How does an antibody grip a surface where acidic side chains lie beside a hydrophobic patch? It has to cover the nonpolar groups without cutting the charges off from water or a polar partner. That is the problem posed by this site on a DUF7668 domain-containing protein from Pseudoalteromonas.

Target sequence: MVTKDEQKELPIPVEWRQTLHAVVKCLVKNDHYSIGKTPLVSKLPEATSIQINSYIEDYGEELISLPEDAWGSSVYVWQRGYWDVLVDLWTRNEGHSDLVLSVRVYEEQESYRFEVQMVCVF

Starting antibody Fv: VH: EVQLVQSGAEVKKPGSSVKVSCKASGYTFKGSTISWVRQAPGQGLEWMGVIVPLYDLANYAQKFQGRVTITADESTSTAYMELSSLRSEDTAVYYCARREDDGRKYLYYWGQGTLVTVSS VL: NFMLTQPHSVSESPGKTVTISCTRSSGGSDIRNVQWYQQRPGSAPTTVIYEDSKRPSGVPDRFSGSIDSSSNSASLTISGLKTEDEADYYCQSYDKSKRSLVFGGGTKLTVL

Predicted structure:
Amino acid sequence: MVTKDEQKELPIPVEWRQTLHAVVKCLVKNDHYSIGKTPLVSKLPEATSIQINSYIEDYGEELISLPEDAWGSSVYVWQRGYWDVLVDLWTRNEGHSDLVLSVRVYEEQESYRFEVQMVCVF
Amino acid sequence: EVQLVQSGAEVKKPGSSVKVSCKASGYTFKGSTISWVRQAPGQGLEWMGVIVPLYDLANYAQKFQGRVTITADESTSTAYMELSSLRSEDTAVYYCARREDDGRKYLYYWGQGTLVTVSS
Amino acid sequence: NFMLTQPHSVSESPGKTVTISCTRSSGGSDIRNVQWYQQRPGSAPTTVIYEDSKRPSGVPDRFSGSIDSSSNSASLTISGLKTEDEADYYCQSYDKSKRSLVFGGGTKLTVL
Repeated sequence: MVTKDEQKELPIPVEWRQTLHAVVKCLVKNDHYSIGKTPLVSKLPEATSIQINSYIEDYGEELISLPEDAWGSSVYVWQRGYWDVLVDLWTRNEGHSDLVLSVRVYEEQESYRFEVQMVCVF
Repeated sequence: EVQLVQSGAEVKKPGSSVKVSCKASGYTFKGSTISWVRQAPGQGLEWMGVIVPLYDLANYAQKFQGRVTITADESTSTAYMELSSLRSEDTAVYYCARREDDGRKYLYYWGQGTLVTVSS
Repeated sequence: NFMLTQPHSVSESPGKTVTISCTRSSGGSDIRNVQWYQQRPGSAPTTVIYEDSKRPSGVPDRFSGSIDSSSNSASLTISGLKTEDEADYYCQSYDKSKRSLVFGGGTKLTVL
């Protein structure tokens, strides 16, 4: 169930997890072009693609696909018009890494639109 | 070269608020993070929170949640930390600091610090 | 957040070796990505170790860092101790569950 509460970070809704997992899989394969071909996901702007590649390269670890445990720590929060979604990324040598994928999710008619924002460490 | 220059020292009364600025230069402000760290006299370092200026995303230490607001103005490359409902225990030097983009150097560049004194 | 525990003070003679410990409390991942900061009186901290054991350019190789996963701790070791090393030292790690930085309580190093 998707909640509109500005004061609470909540576990990512189950209905979004398949989409977010697919986005991360594109990052793992370094195939940013395919992000926009993912159902419900906006095309990744070139500047955002460059930011993400540079940040992961500088971080110095290899991304892996999200395990089920990633949903235990990843959160979303309502921001009056969209949700901020923070997906904890995982790497081969660390497991649960310091890297976070930031995605905005908009309500559009009867569905959602996912817009990848950045990868960073808070 | 990267520089973080903070606003000057302030003296405040209990119950008031303070807003400290941190102007960055020598790099692109976009995509970077700015943390705020304070240090009471004779005490250790205490992380207060962080902002990602590009997306206006902030995260705060639980101790300061509800009293601290961290913001940024990308057009002036300036971050701000505002602390409200000041008490004498808030007397400290307040630092801004940012990470180095290469590697995991989480607080590599530091401002000069801003002394905030809270007294009656 | 987890806690990082450091001794309040350590002392040692010039030319000797000192080790400053940093122990992570239970309730999280193994200690990792530890930063060490040196702070002299009246100055902002400076990084002497990052990523557990790496030195920034300009930091002497007599500063070294290590991790002991079995004790969930990190150590800063300073060999060939000099009077100029007299300072406060802080360890720092990242709390993934809170997306926040955690500092140790700090250690005052006295060189006698």

All structures and changes in binding described here are predictions, and none has been measured. Numbering runs sequentially along each chain, and antibody residues are marked heavy or light. Each mutant is compared with the template, the best design so far.

## Light position 99

What does light R99→A do in CDR-L3? Predicted binding is weaker. The arginine forms a salt bridge with target D88, hydrogen-bonds to the backbone of target S73 and lies against target L86 and F122. Alanine is probably too short to replace these contacts, though the mutant cannot be placed reliably on the target.

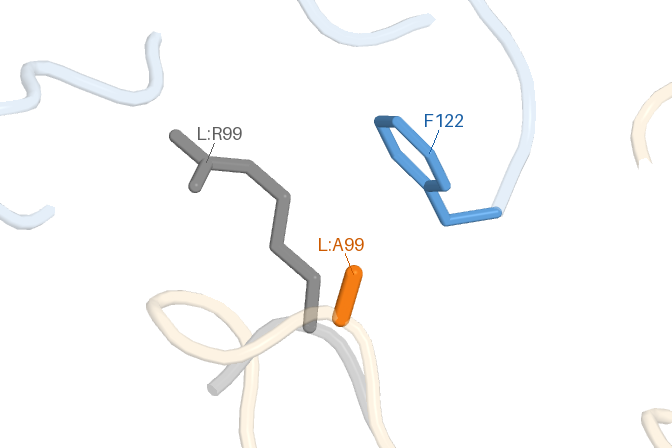
Light R99→A near target F122, with the old binder overlaid on the new pose, the old side chain gray, the new one orange and the target blue. In every panel, a dashed line is a polar contact in that particular model; the text counts only contacts that most of the models share.

## Heavy position 106

How does heavy Y106→V fare in CDR-H3? It ranks far better and becomes the template. The tyrosine hydrogen-bonds to target D98 and touches target V121, whereas valine has no lasting contact. Heavy R99, however, trades its hydrogen bond with target Y55 for bonds to the backbone of target V121 and F122, and heavy D101 takes over at target Y55. The smaller residue may let the loop settle more favorably, despite hydrogen bonds lost elsewhere.

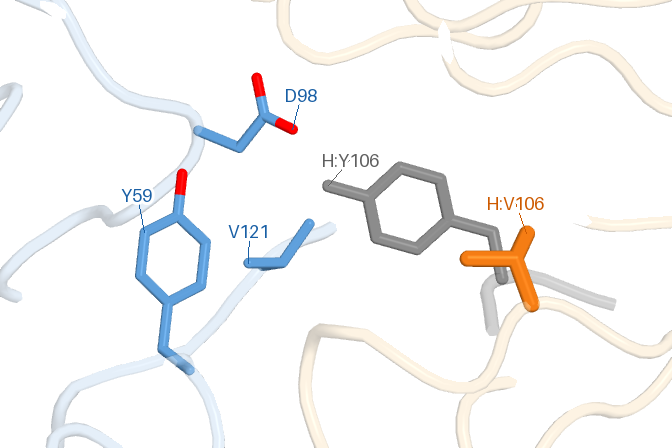
Heavy Y106→V with target Y59, D98 and V121.

## Heavy position 104

Does removing a CDR-H3 charge with heavy R104→Q matter? The ranking is about the same, and the template stays. Arginine rests on target Y59 and pairs with target E61 and E94, while glutamine lies against target D58. Those salt bridges may be worth little, or new contacts from heavy D102 and light K96 may offset their loss.

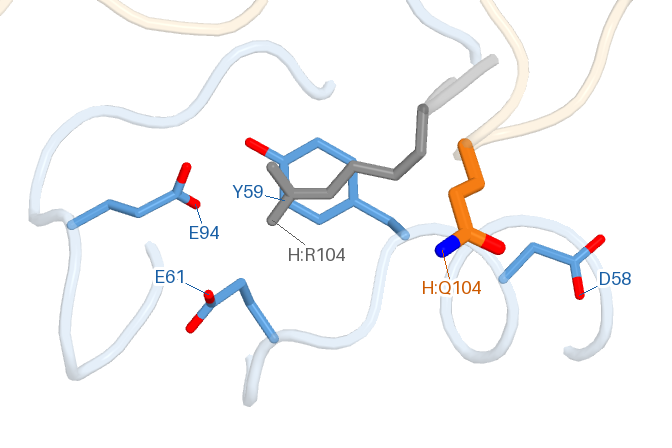
Heavy R104→Q with target D58, Y59, E61 and E94.

## Heavy positions 103 and 106

What comes of heavy G103→P/V106→Y, both in CDR-H3? The pair comes out ahead in the prediction and is carried forward. Glycine offers a backbone hydrogen bond to target Y55, while proline nestles against target Y55, D58 and Y59 and may stiffen the loop. The restored tyrosine regains target D98 and V121. Since valine ranked higher earlier, proline is a plausible source of the gain, but it is not tested alone.

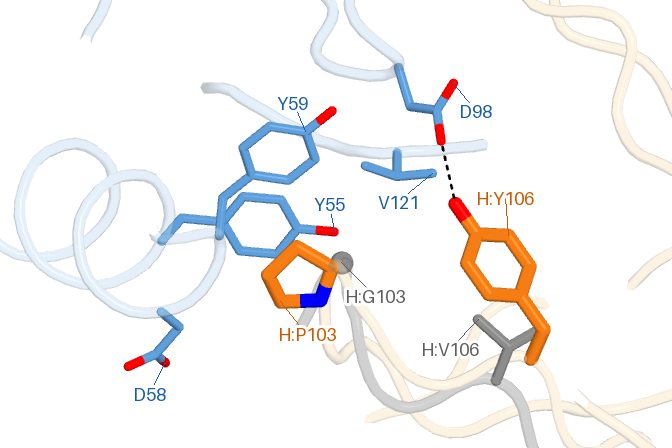
Heavy G103→P/V106→Y with target Y55, D58, Y59, D98 and V121.

## Light position 96

What if light K96→Y adds a ring to CDR-L3? The predicted effect is negative. Both residues touch target H96, but only lysine hydrogen-bonds to its backbone. Losing that bond, along with a positive charge near an acidic surface, may explain the drop.

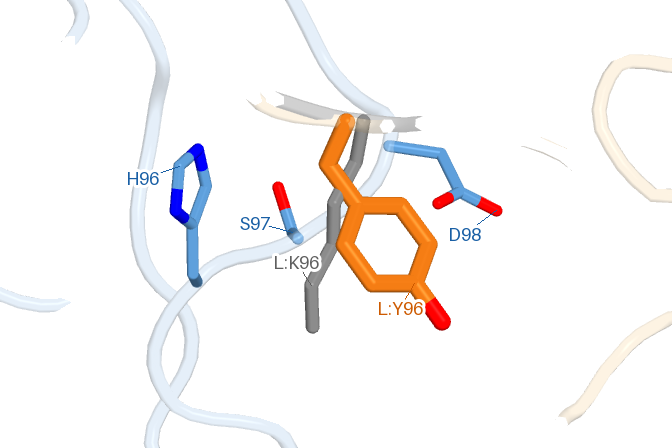
Light K96→Y with target H96, S97 and D98.

## Heavy 57 and light 94

How does the site take heavy L57→T/light Y94→D? This mutant ranks far worse. In CDR-H2, leucine covers target D84, L86 and F122, while threonine touches only target M118. In CDR-L3, tyrosine lies against target D98, V121 and F122, while aspartate finds no stable partner. The antibody also shifts on the target. Both swaps remove nonpolar contact with target F122, a likely cost that cannot be divided between them.

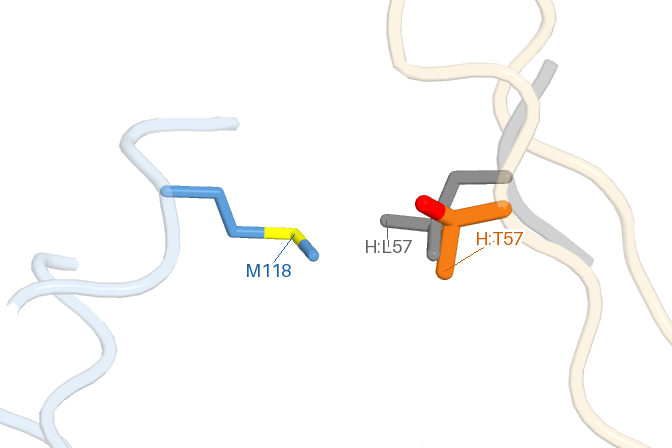
Heavy L57→T near target M118, with the old binder overlaid on the new pose.

## Light positions 94 and 99

What happens with light Y94→E/R99→H in CDR-L3? Predicted binding is much weaker. Glutamate gives up the tyrosine's packing and brings a negative charge close to target D98. Histidine still touches target L86 and F122, but it loses target S73 and V100 and meets target D88 with a hydrogen bond in place of a salt bridge. The binding pose moves as well. Charge repulsion is a reasonable suspect, although either swap could contribute.

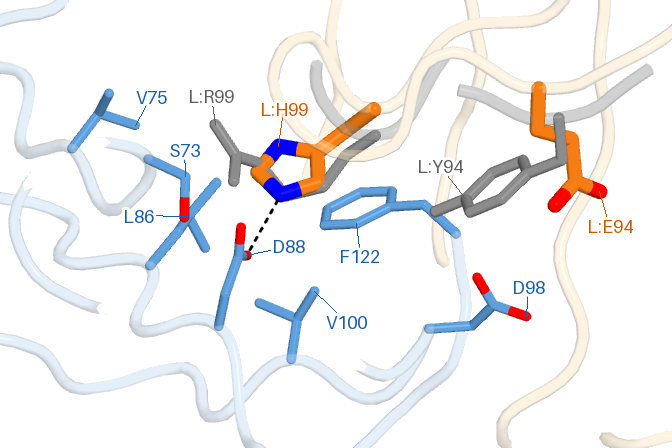
Light Y94→E/R99→H with target S73, V75, L86, D88, D98, V100 and F122.

## Heavy position 58

Does heavy A58→T in CDR-H2 make a difference? The predicted effect is neutral, so the template is kept. Alanine has no consistent contact, and threonine only grazes target F122. Light R99 loses its contact with target L86, with no evident net cost.

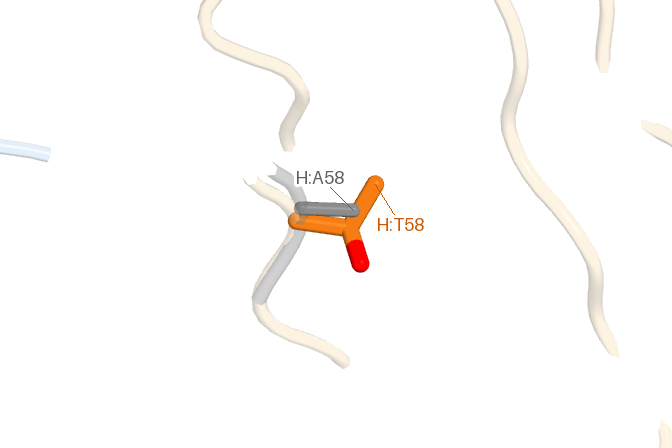
Heavy A58→T, with no target residue near enough to draw.

## Heavy position 30

And heavy K30→S, in CDR-H1? It comes out about level in the prediction and is not adopted. Neither residue holds a contact with the target, which fits the result. Elsewhere, heavy D102 approaches the like charge of target D58 and light R99 leaves target L86, apparently to little effect.

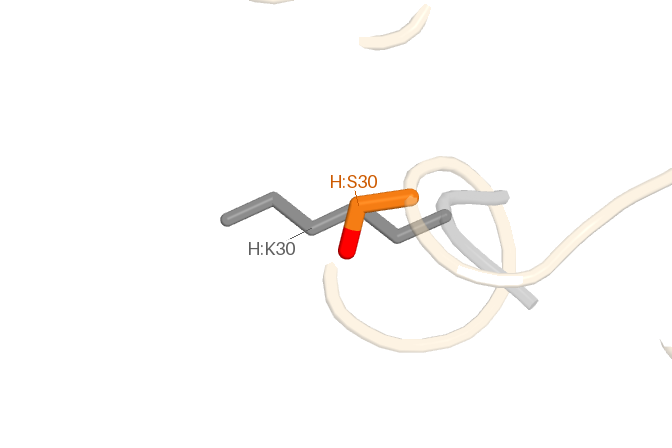
Heavy K30→S, with no target residue within drawing range.

## Heavy positions 50 and 103

Where does heavy V50→W/P103→L stand? It is far less likely to bind, by the model. Tryptophan in CDR-H2 touches target F122 as valine does, but heavy V52 and N59 lose their hold on that ring, suggesting crowding. Leucine in CDR-H3 keeps target Y55 but lacks proline's contacts with target D58 and Y59. New contacts from heavy Y55 evidently do not compensate, and neither swap can be blamed alone.

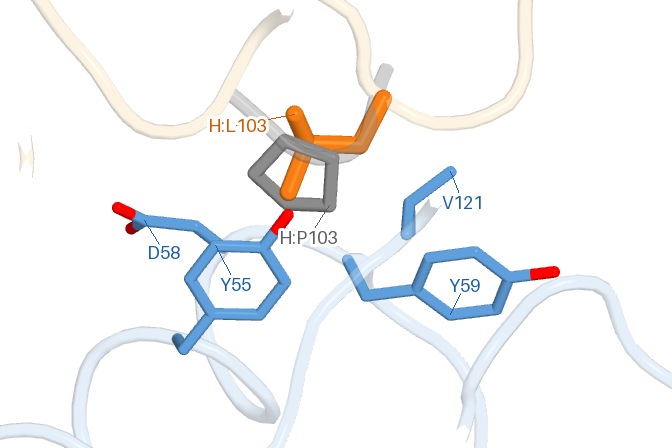
Heavy P103→L with target Y55, D58, Y59 and V121.

## Heavy positions 50 and 101

What about heavy V50→Y/D101→N? It falls far behind in the prediction. Tyrosine keeps valine's contact with target F122, but asparagine in CDR-H3 loses the aspartate's hydrogen bond to target Y55. The antibody repositions, and heavy N59 again leaves target F122. Too much bulk at heavy position 50 would fit both aromatic mutants, though each carries a second swap.

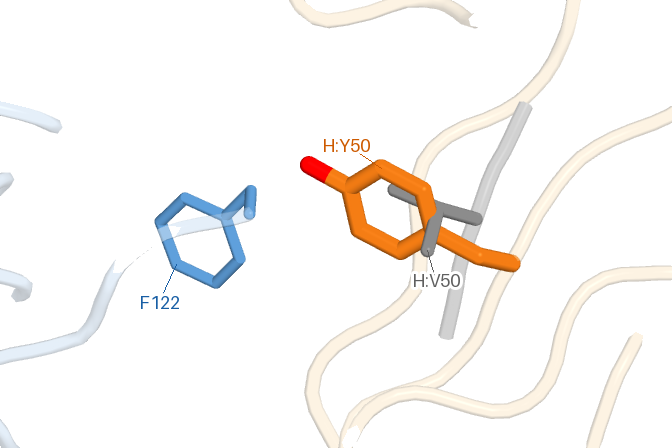
Heavy V50→Y with target F122.

## Heavy 104 and light 99

What follows from heavy R104→D/light R99→N? The predicted effect is strongly negative. In the template, these CDR3 arginines form salt bridges with target E61 and D88, respectively. The mutant's placement is too uncertain to assign new contacts. Removing two positive charges and adding a negative one probably suits this acidic site poorly, and asparagine also lacks arginine's reach.

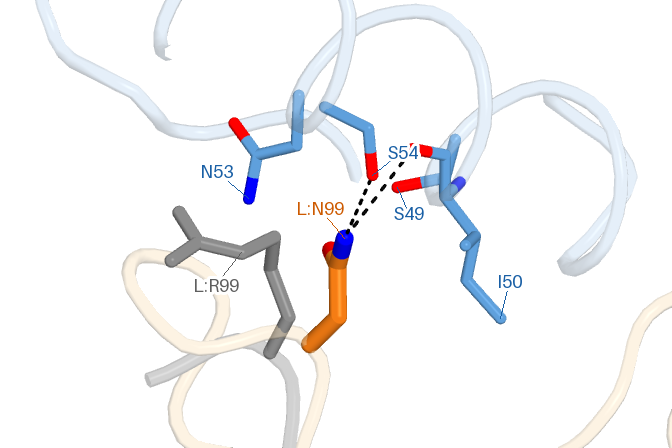
Light R99→N with target S49, I50, N53 and S54, with the old binder overlaid on the new pose.

## A ring at light 99

How does light R99→Y compare? Predicted binding is essentially unchanged, and arginine stays in the template. Tyrosine gives up the salt bridge and the bond to target S73, yet it still covers target L86, V100 and F122 and hydrogen-bonds to target D88. Set beside the alanine result, this suggests that reach, packing and a polar tip matter more here than charge itself.

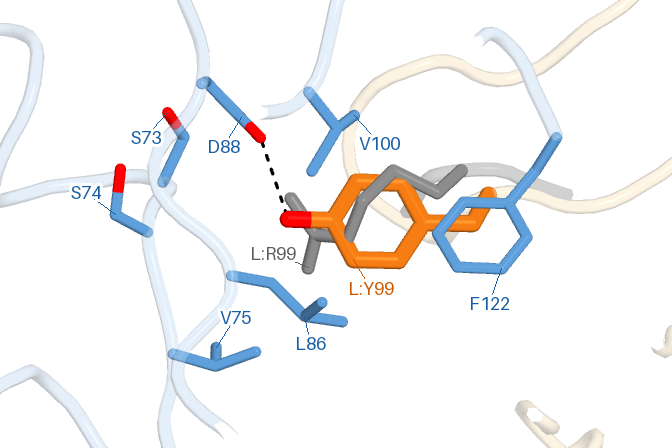
Light R99→Y with target S73, S74, V75, L86, D88, V100 and F122.

## Heavy positions 58 and 108

What does heavy A58→T/Y108→D bring? It ranks better and becomes the template. Threonine again just brushes target F122, and neither residue at heavy 108 in CDR-H3 has a steady target contact. Elsewhere, heavy V52 and L54 gain target M118 and heavy Y55 gains target Q117, while heavy Y106 releases target D98 and V121. Because the threonine alone is neutral, the gain points to the aspartate or to the combination. Direct contacts do not explain it.

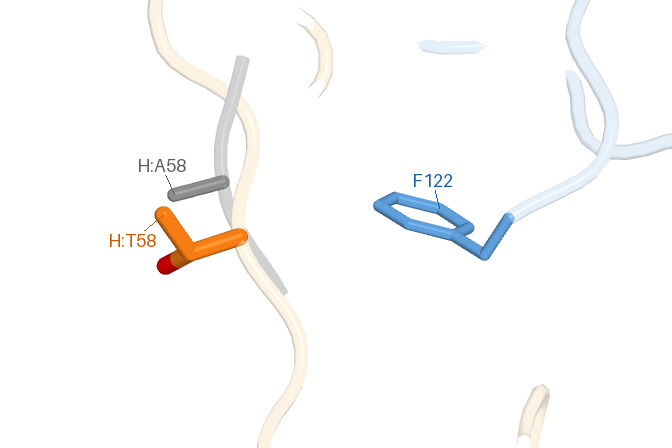
Heavy A58→T with target F122.

## The resulting design

Which design ranks highest overall? The one carrying heavy A58→T/G103→P/Y108→D, whose predicted binding is far stronger than that of the starting antibody and whose interface is modelled with confidence.

Its sequence: VH: EVQLVQSGAEVKKPGSSVKVSCKASGYTFKGSTISWVRQAPGQGLEWMGVIVPLYDLTNYAQKFQGRVTITADESTSTAYMELSSLRSEDTAVYYCARREDDPRKYLDYWGQGTLVTVSS VL: NFMLTQPHSVSESPGKTVTISCTRSSGGSDIRNVQWYQQRPGSAPTTVIYEDSKRPSGVPDRFSGSIDSSSNSASLTISGLKTEDEADYYCQSYDKSKRSLVFGGGTKLTVL

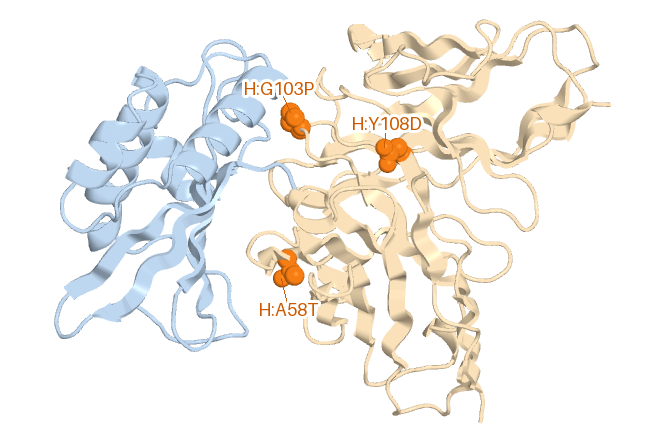
The final complex, with the target pale blue, the binder pale orange and the side chains that differ from the start as orange spheres.

What does this target want from a binder? The predictions favor nonpolar cover over target M118, V121 and F122, supplied by aliphatic heavy V50, V52, L54 and L57 and by the rings of heavy Y55 and light Y94. In CDR-H3, they favor a loop with compact heavy P103 against target Y55 and Y59, and with heavy R99 donating a hydrogen bond to the backbone of target V121.

Around that patch, the favored design meets target D98 with positively charged heavy K105 and light R32, and the backbone of target H96 with light K96. Light position 99 does best with a long side chain, arginine or tyrosine, that reaches both target D88 and F122.

The predictions argue against alanine at light 99 and tyrosine at light 96. On the less certain evidence of paired swaps, they also discourage large rings at heavy 50, a small polar residue at heavy 57, and acidic residues at light 94 or heavy 104, where the antibody faces the target's own negative charges.